Side-chain edits in a nanobody directed at a Tenacibaculum protein

The target was a DUF6984 domain-containing protein from Tenacibaculum.

Target sequence: MIREIREEEKKLIAHIVKDEIEIPKFIRELKDGGMGSISFDLNKKSIRYESLFNAEFIDSDGLLVDIELTIDEQGNLFEFDFFKVDFNKLINYPKYENLTITKCNI

Starting nanobody, numbered sequentially along the chain: QVQLVETGGGLVQAGGSLRLSCVASGGYSTRSPHGWFRQAPGKERDFVAGIDMEILPMYYQDSVKGRFTISRDNAKNTVYLQMNSLKPEDTAVYYCKAHYHLNHNIWLQRSVWGRGTLVTVSS

Co-folded model of the target and the binder:
């Protein structure tokens, strides 16, 4: 489903990219069982190039969630990927201060 | 197209061991997160064990902790579930699931299931 980016999504991504990369107004929800992954490749023509940011957080059920922000070959945002370790849905969307950062190339 | 194939199921006596394999094909890496699930007759598919990308944590359902071990061999594109001290209540069809990174957003689905392998633990 294509929709406007949510405020909580935009705020988190804005903390990560700090005006270095434009955050699109519209995104595609990915079918990941409700883990919260979104794509910025609305026309399905971009190619994933590089991971800019990796982090982890603990969801409110105590389970680990990995996140990754990537860019395409043109340097535009490609995908914001969430993986919860038991494949279950995300309960609470994280804030930047909740993240343990494992990679940041911005 | 990404595909997962489970092998290693079979009939085993209680207290025995089996090792399940999940072989991945179709242009993604076993470095992607994987999980094992099981479905007993008449029950819903239930999470058993998960392994994250290259950095462990591994996560286990409480009923299998200390008995089951998930691992991977990236050179063979294979994820394993070592099952020791098997009990009759472990009898189920075991499924592998992968959460994978797309090189292109052709698909709306981010995960794939294997076709399952039957494990029967007799008393």
């Amino acid at each position: 489903m294509i929709r406007e980016i949510r405020e909580e999504e935009k705020k988190l991504i804005a903390h990560i990219v700090k005006d270095e990369i434009e955050i699109p107004k519209f995104i595609r929800e990915l079918k990941d069982g409700g883990m919260g992954s979104i794509s910025f490749d609305l026309n399905k023509k971009s190619i994933r190039y590089e991971s800019l940011f990796n982090a982890e957080f603990i969801d409110s059920d105590g389970l680990l969630v990995d996140i990754e922000l990537t860019i395409d070959e043109q340097g535009n945002l490609f995908e914001f990927d969430f993986f919860k370790v038991d494949f279950n849905k995300l309960i609470n969307y994280p804030k930047y201060e909740n993240l343990t950062i494992t990679k940041c190339n911005i | 197209q990404v595909q997962l194939v489970e092998t290693g199921g079979g009939l085993v006596q209680a207290g025995g061991s089996l090792r399940l394999s999940c072989v991945a094909s179709g242009g993604y890496s076993t470095r992607s997160p994987h999980g094992w699930f099981r479905q007993a007759p008449g029950k819903e598919r239930d999470f058993v064990a998960g392994i994250d990308m290259e950095i462990l944590p591994m996560y286990y359902q409480d009923s299998v902790k200390g008995r089951f071990t998930i691992s991977r061999d990236n050179a063979k594109n294979t994820v394993y579930l070592q099952m020791n001290s098997l009990k009759p209540e472990d009898t189920a069809v075991y499924y592998c699931k992968a959460h994978y990174h797309l090189n292109h957003n052709i698909w709306l689905q981010r995960s794939v299931w294997g076709r399952g392998t039957l494990v029967t633990v007799s008393s």

All structures were modeled, and the effects on binding are estimates that have not been tested by experiment.

1. The first design changed the nanobody's histidine 34 to valine, histidine 104 to aspartate and arginine 110 to phenylalanine. It was predicted to perform worse than the starting sequence, which remained the template (the best design so far). No reliable complex emerged. In the template's CDR3 loop, Arg110 formed salt bridges with the target's Glu79 and Asp81, and His104 hydrogen-bonded to the target backbone at Lys44 and Ser46; His34 contributed little. Removing a positive charge beside two carboxylates was a plausible cost.

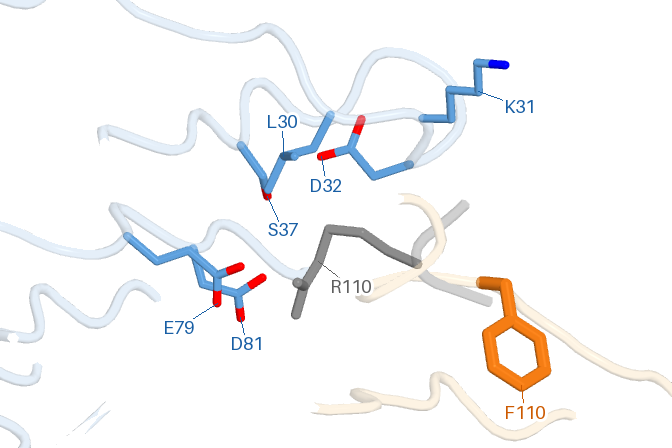
Arginine 110 to phenylalanine near target Glu79 and Asp81, with the old side chain gray, the new one orange and target residues blue. Dashes in these pictures mark polar contacts in a single prediction; only those that persist from model to model count as bonds in the text.

2. Under proline 33 to leucine, aspartate 52 to leucine and histidine 99 to lysine, predicted affinity rose sharply, and this design became the template. In CDR1, Leu33 extended proline's contact with target Phe83 to Val85 and Phe87. In CDR2, Leu52 replaced a negative charge close to target Asp66 with a side chain that packed against it. Lys99 gave up histidine's hydrogen bond to target Asp81 but gained a salt bridge with Asp32 and a hydrogen bond to Ser37. The binder's Arg31 also paired with target Asp66. Better hydrophobic cover and charge matching probably both helped, although no edit was isolated.

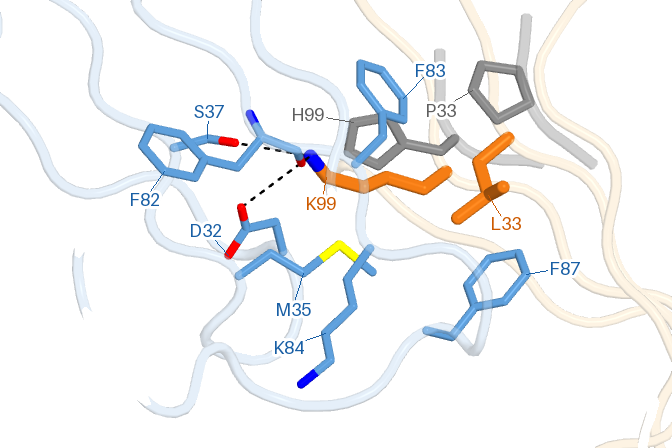
Histidine 99 to lysine and proline 33 to leucine, with target Asp32, Ser37, Phe83 and Phe87.

3. With leucine 33 to glutamate, glycine 35 to isoleucine and leucine 52 to phenylalanine, modeled binding seemed far weaker than for the template. The binder could not be placed with confidence. Glutamate would bring charge onto the target's hydrophobic Phe83, Val85 and Phe87, while the two bulkier replacements may have crowded the same patch.

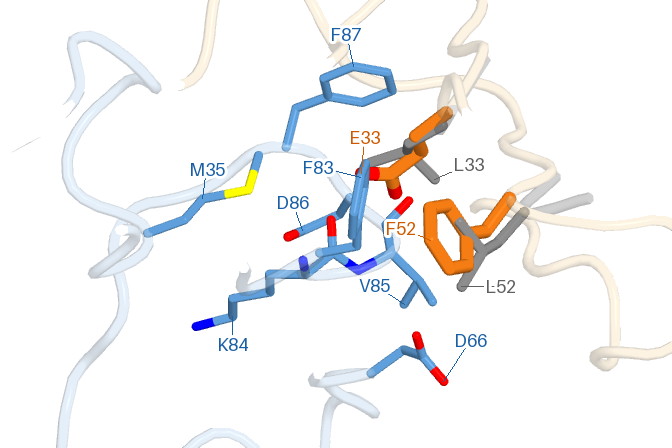
Leucine 33 to glutamate and leucine 52 to phenylalanine, laid onto the template's pose, with target Asp66, Phe83, Val85 and Phe87.

4. The design with proline 57 to arginine and histidine 104 to aspartate was predicted to outperform the template, and replaced it. Arg57 kept proline's contact with target Leu64, lost that with Val85 and added a salt bridge to Glu56. Asp104 only grazed the target, where histidine had rested against Ile47. The new charge pair was the likelier source of the gain, and the aspartate, also present in design 1, was evidently tolerable here.

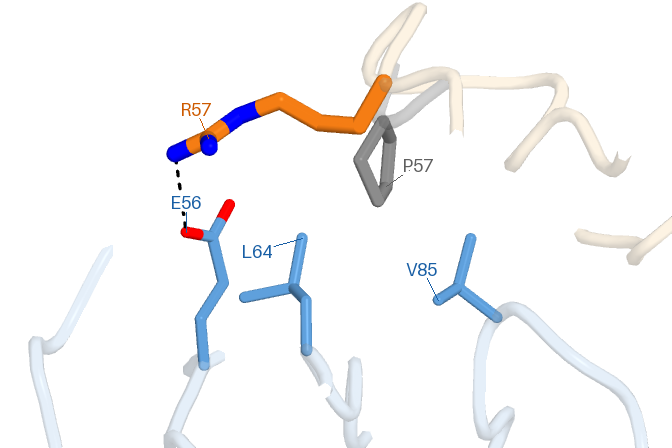
Proline 57 to arginine, with target Glu56, Leu64 and Val85.

5. Under leucine 52 to glutamine and tyrosine 100 to leucine, computed affinity fell steeply. No dependable binding geometry was found. Leu52 had lain against target Leu64, Asp66, Phe83 and Val85, a mostly nonpolar site that may suit an amide poorly. Tyr100 had hardly reached the target, though it could have supported its own loop.

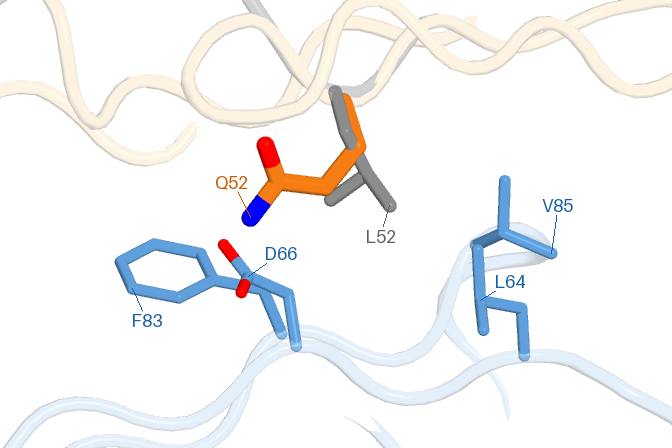
Leucine 52 to glutamine, laid onto the template's pose, with target Leu64, Asp66, Phe83 and Val85.

6. Predicted binding strength for leucine 33 to phenylalanine with leucine 108 to tyrosine was far below the template's. The modeled complex was uncertain. Leu33 had fitted against the target's Phe83 patch, while Leu108 lay against target Arg28 and made a main-chain hydrogen bond with Lys31. An aromatic ring may have been too large at either site.

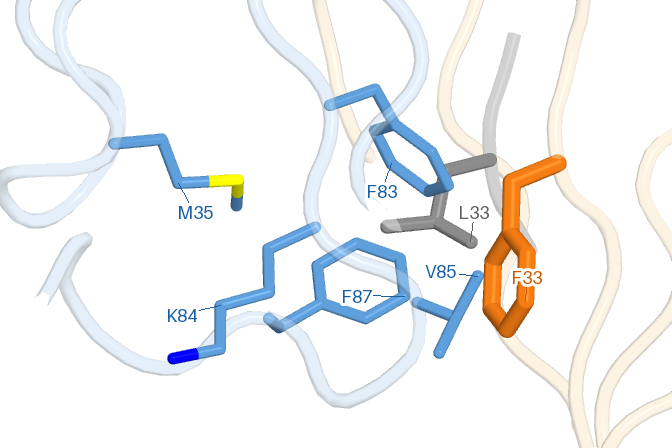
Leucine 33 to phenylalanine, with target Met35, Phe83, Val85 and Phe87.

7. The design carrying leucine 108 to glycine and arginine 110 to lysine was expected to perform worse than the template. Both positions lost their main-chain hydrogen bonds to target Lys31, and Lys110 did not keep the salt bridge to Glu79. The binder's Leu102 and Asn103 also lost their bonds to target Arg48, suggesting that CDR3 had loosened more widely, perhaps through glycine's flexibility.

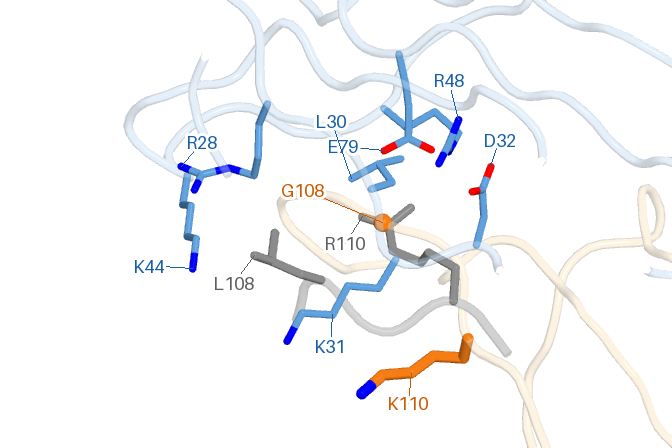
Arginine 110 to lysine and leucine 108 to glycine, with target Arg28, Lys31, Arg48 and Glu79.

8. Under histidine 101 to leucine and asparagine 105 to serine, predicted affinity moved upward, and the template took on both edits. Leu101 retained the packing on target Arg48, Asp81 and Phe83 without histidine's hydrogen bonds to Glu68 and Asp81. Ser105 kept the hydrogen bond to target Asp41 and packed against it, but lost Ser39 and Phe78. These contacts did not readily explain the gain; leucine may have been less costly to bury.

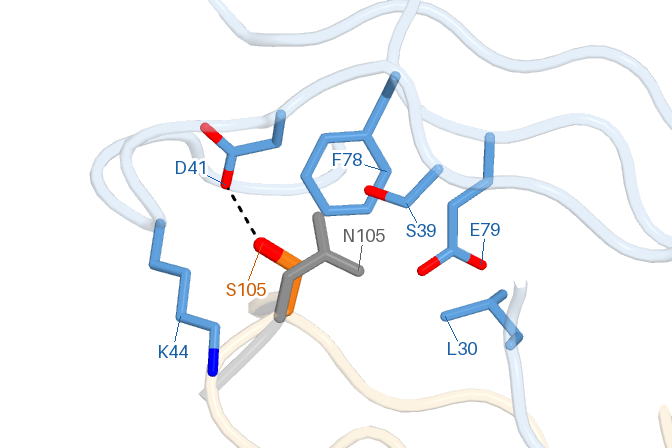
Asparagine 105 to serine, with target Ser39, Asp41 and Phe78.

9. Modeled binding for isoleucine 55 to aspartate, arginine 57 to proline and arginine 110 to lysine appeared much weaker than for the template. Ile55 had rested on target Glu56 and Asp66, whereas aspartate, probably repelled, made no lasting contact. Pro57 lost the Glu56 salt bridge. Lys110 held target Glu79 this time, but not Leu30 or Lys31.

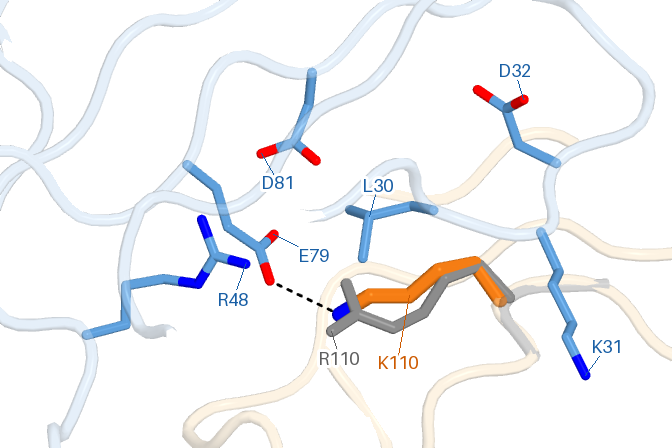
Arginine 110 to lysine, with target Leu30, Lys31, Arg48 and Glu79.

10. The design with isoleucine 55 to valine and isoleucine 106 to threonine was predicted to perform on par with the template, which was retained. Val55 only brushed target Glu56 and Asp66, and Thr106 lost the main-chain hydrogen bond to target Lys44. Those contacts seemed dispensable, or were offset by new packing of the binder's Phe47 on target Val85 and its Ser105 on target Lys44.

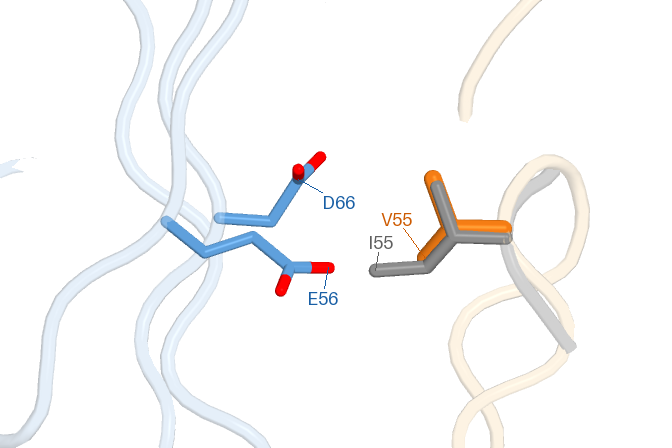
Isoleucine 55 to valine, with target Glu56 and Asp66.

11. Under leucine 33 to asparagine and leucine 101 to tyrosine, expected affinity dropped greatly. The binder found no convincing placement. Both leucines had touched target Phe83. Asparagine would cover that hydrophobic surface poorly, and tyrosine may not have fitted the space beside target Arg48 and Asp81.

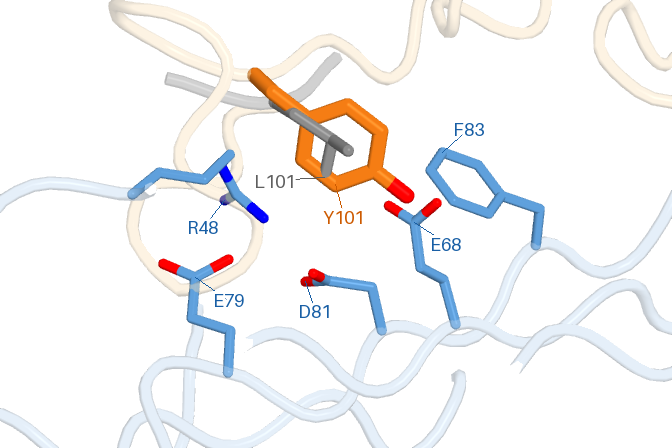
Leucine 101 to tyrosine, laid onto the template's pose, with target Arg48, Asp81 and Phe83.

12. Computed binding strength for glycine 50 to phenylalanine with lysine 99 to valine was far lower than for the template. No trustworthy complex resulted. Valine could not reproduce lysine's side-chain bonds to target Asp32, Ser37 and the Phe82 backbone. Gly50 lay just within reach of target Val85, possibly leaving no room for a ring.

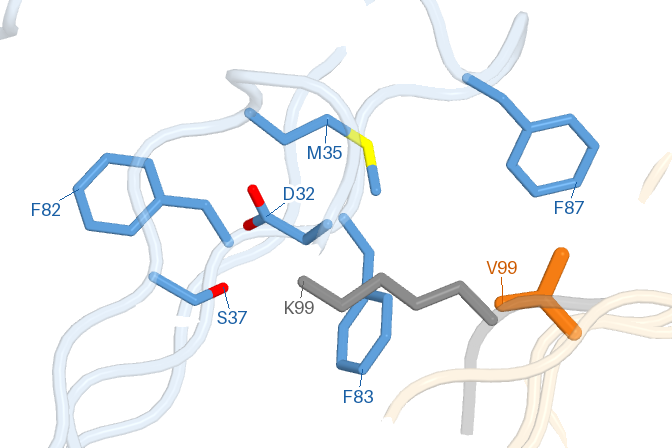
Lysine 99 to valine, with target Asp32, Ser37, Phe82 and Phe83.

13. The design combining arginine 31 to aspartate and leucine 52 to isoleucine was predicted to perform far worse than the template. Its position on the target was unresolved. The binder's Arg31 had bridged target Asp66 and Glu68, so reversing its charge probably turned attraction into repulsion. Any cost of isoleucine's different branching could not be separated from this.

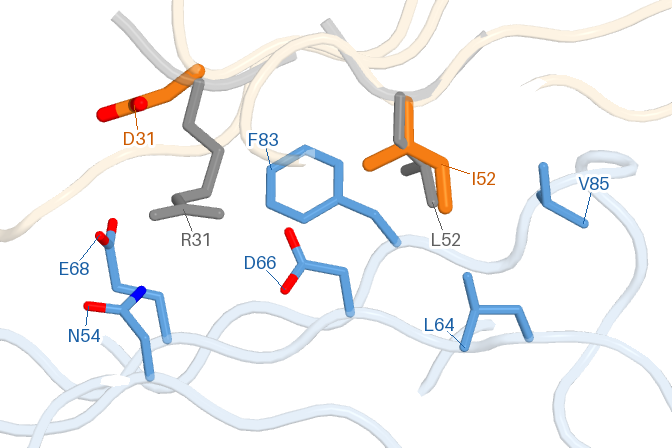
Leucine 52 to isoleucine and arginine 31 to aspartate, laid onto the template's pose, with target Leu64, Asp66, Glu68 and Phe83.

14. Under arginine 57 to isoleucine, lysine 99 to histidine and arginine 110 to tyrosine, modeled affinity declined heavily. The salt bridges to target Glu56, Asp32 and Glu79, respectively, all disappeared. His99 still packed against the target and Tyr110 hydrogen-bonded to its Ser37, but these largely neutral contacts apparently could not replace the charge pairs.

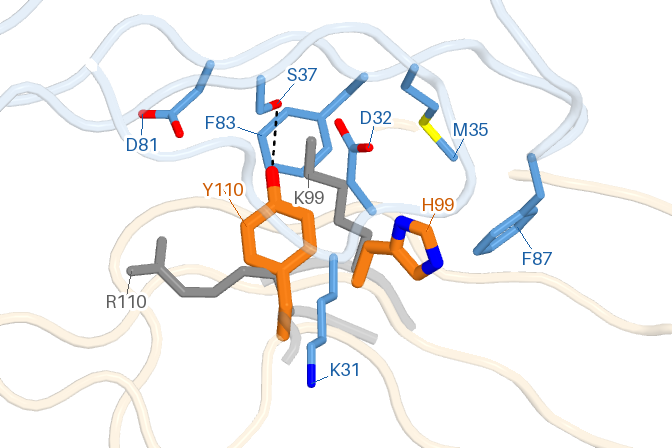
Lysine 99 to histidine and arginine 110 to tyrosine, with target Asp32, Met35, Ser37 and Phe83.

15. Predicted binding for leucine 102 to arginine with serine 105 to threonine seemed level with the template, and neither edit was kept. Position 102 still bonded to target Arg48 through its main chain, which may explain why its side chain mattered little. Threonine preserved the hydrogen bond to target Asp41 and added contact with Phe78, without evident benefit.

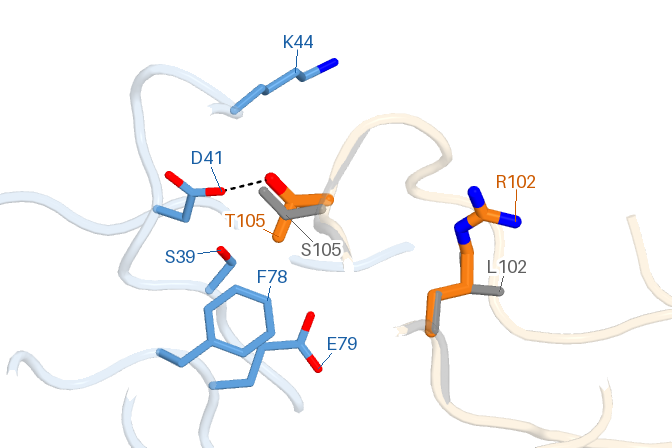
Serine 105 to threonine and leucine 102 to arginine, with target Ser39, Asp41 and Phe78.

16. The design with arginine 31 to leucine and serine 105 to proline was expected to fall far short of the template. Leu31 made no sustained contact, forfeiting the salt bridges to target Asp66 and Glu68. Pro105, which cannot donate a hydrogen bond, lost target Asp41 and rested on Lys44. Both edits thus removed partners for the target's carboxylates, a likely reason for the decline.

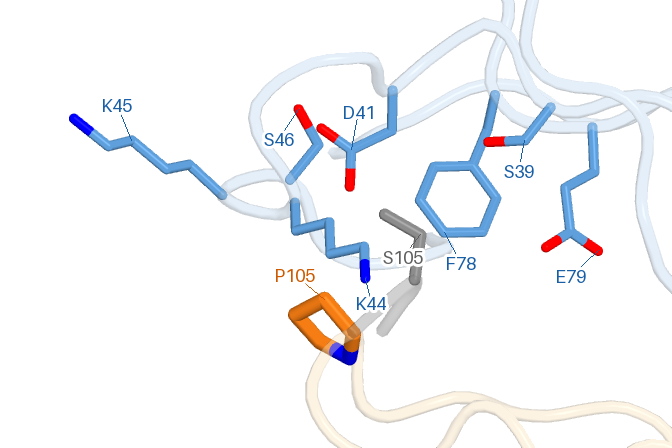
Serine 105 to proline, with target Asp41 and Lys44.

17. Under arginine 31 to asparagine, glycine 50 to aspartate and arginine 110 to aspartate, predicted affinity moved far downward. Asn31 kept only a hydrogen bond to target Glu68 and contact with Phe83, Asp50 lay against nonpolar target Val85, and Asp110 lost the Glu79 salt bridge. The binder shifted, bringing its Glu54 near target Glu68 and separating its Leu33 from target Val85. The more negative surface probably matched this acidic face poorly.

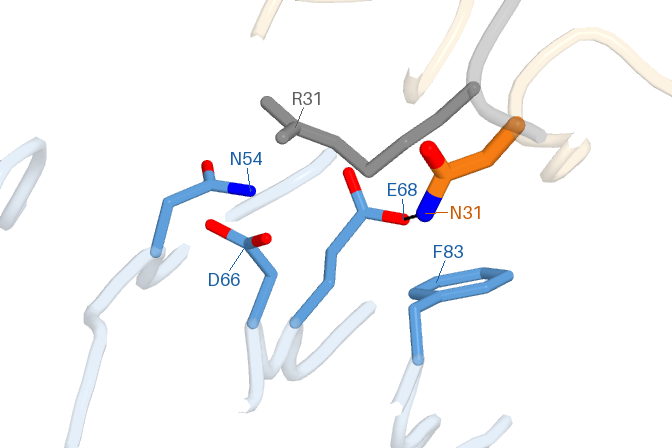
Arginine 31 to asparagine, with target Asp66, Glu68 and Phe83.

The best overall was design 8, which accumulated the edits of designs 2, 4 and 8. It had a confidently modeled interface and was predicted to bind far better than the starting nanobody.

Final sequence: QVQLVETGGGLVQAGGSLRLSCVASGGYSTRSLHGWFRQAPGKERDFVAGILMEILRMYYQDSVKGRFTISRDNAKNTVYLQMNSLKPEDTAVYYCKAKYLLNDSIWLQRSVWGRGTLVTVSS

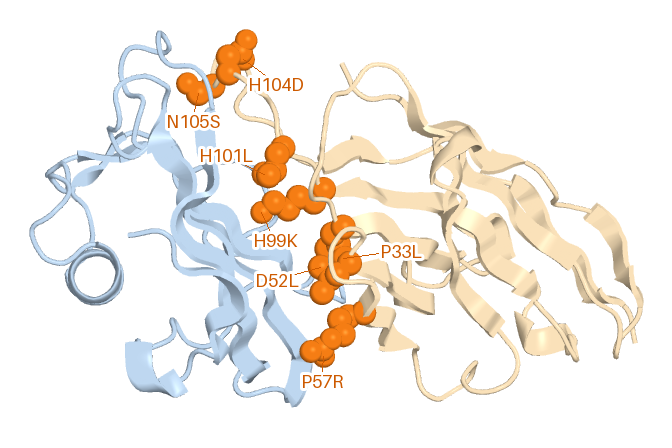
The final complex, with the target pale blue, the binder pale orange and side chains that differ from the start as orange spheres.

The predictions favored medium-sized hydrophobic side chains over the target's Leu64, Phe83, Val85 and Phe87, supplied by the binder's leucines 33, 52 and 101 and flanked by its framework Phe37 and Phe47 and by Tyr59. Around this patch they favored long, positive side chains facing target carboxylates: Arg31 to Asp66 and Glu68, Arg57 to Glu56, Lys99 to Asp32, and Arg110 to Glu79. CDR3 was further held by main-chain bonds to target Lys31 and Arg48, and by a small hydroxyl side chain at 105 facing target Asp41. Binder positions 102, 104 and 106 seemed more permissive, as did 55 toward valine.

Because edits always came in groups, the cautions for single positions are inferences. The predictions argued against polar or aromatic replacements for the three leucines, larger residues at the binder's Gly35 and Gly50, glycine at 108, proline at 105, and the loss of positive charge or addition of negative charge opposite the target's acidic residues.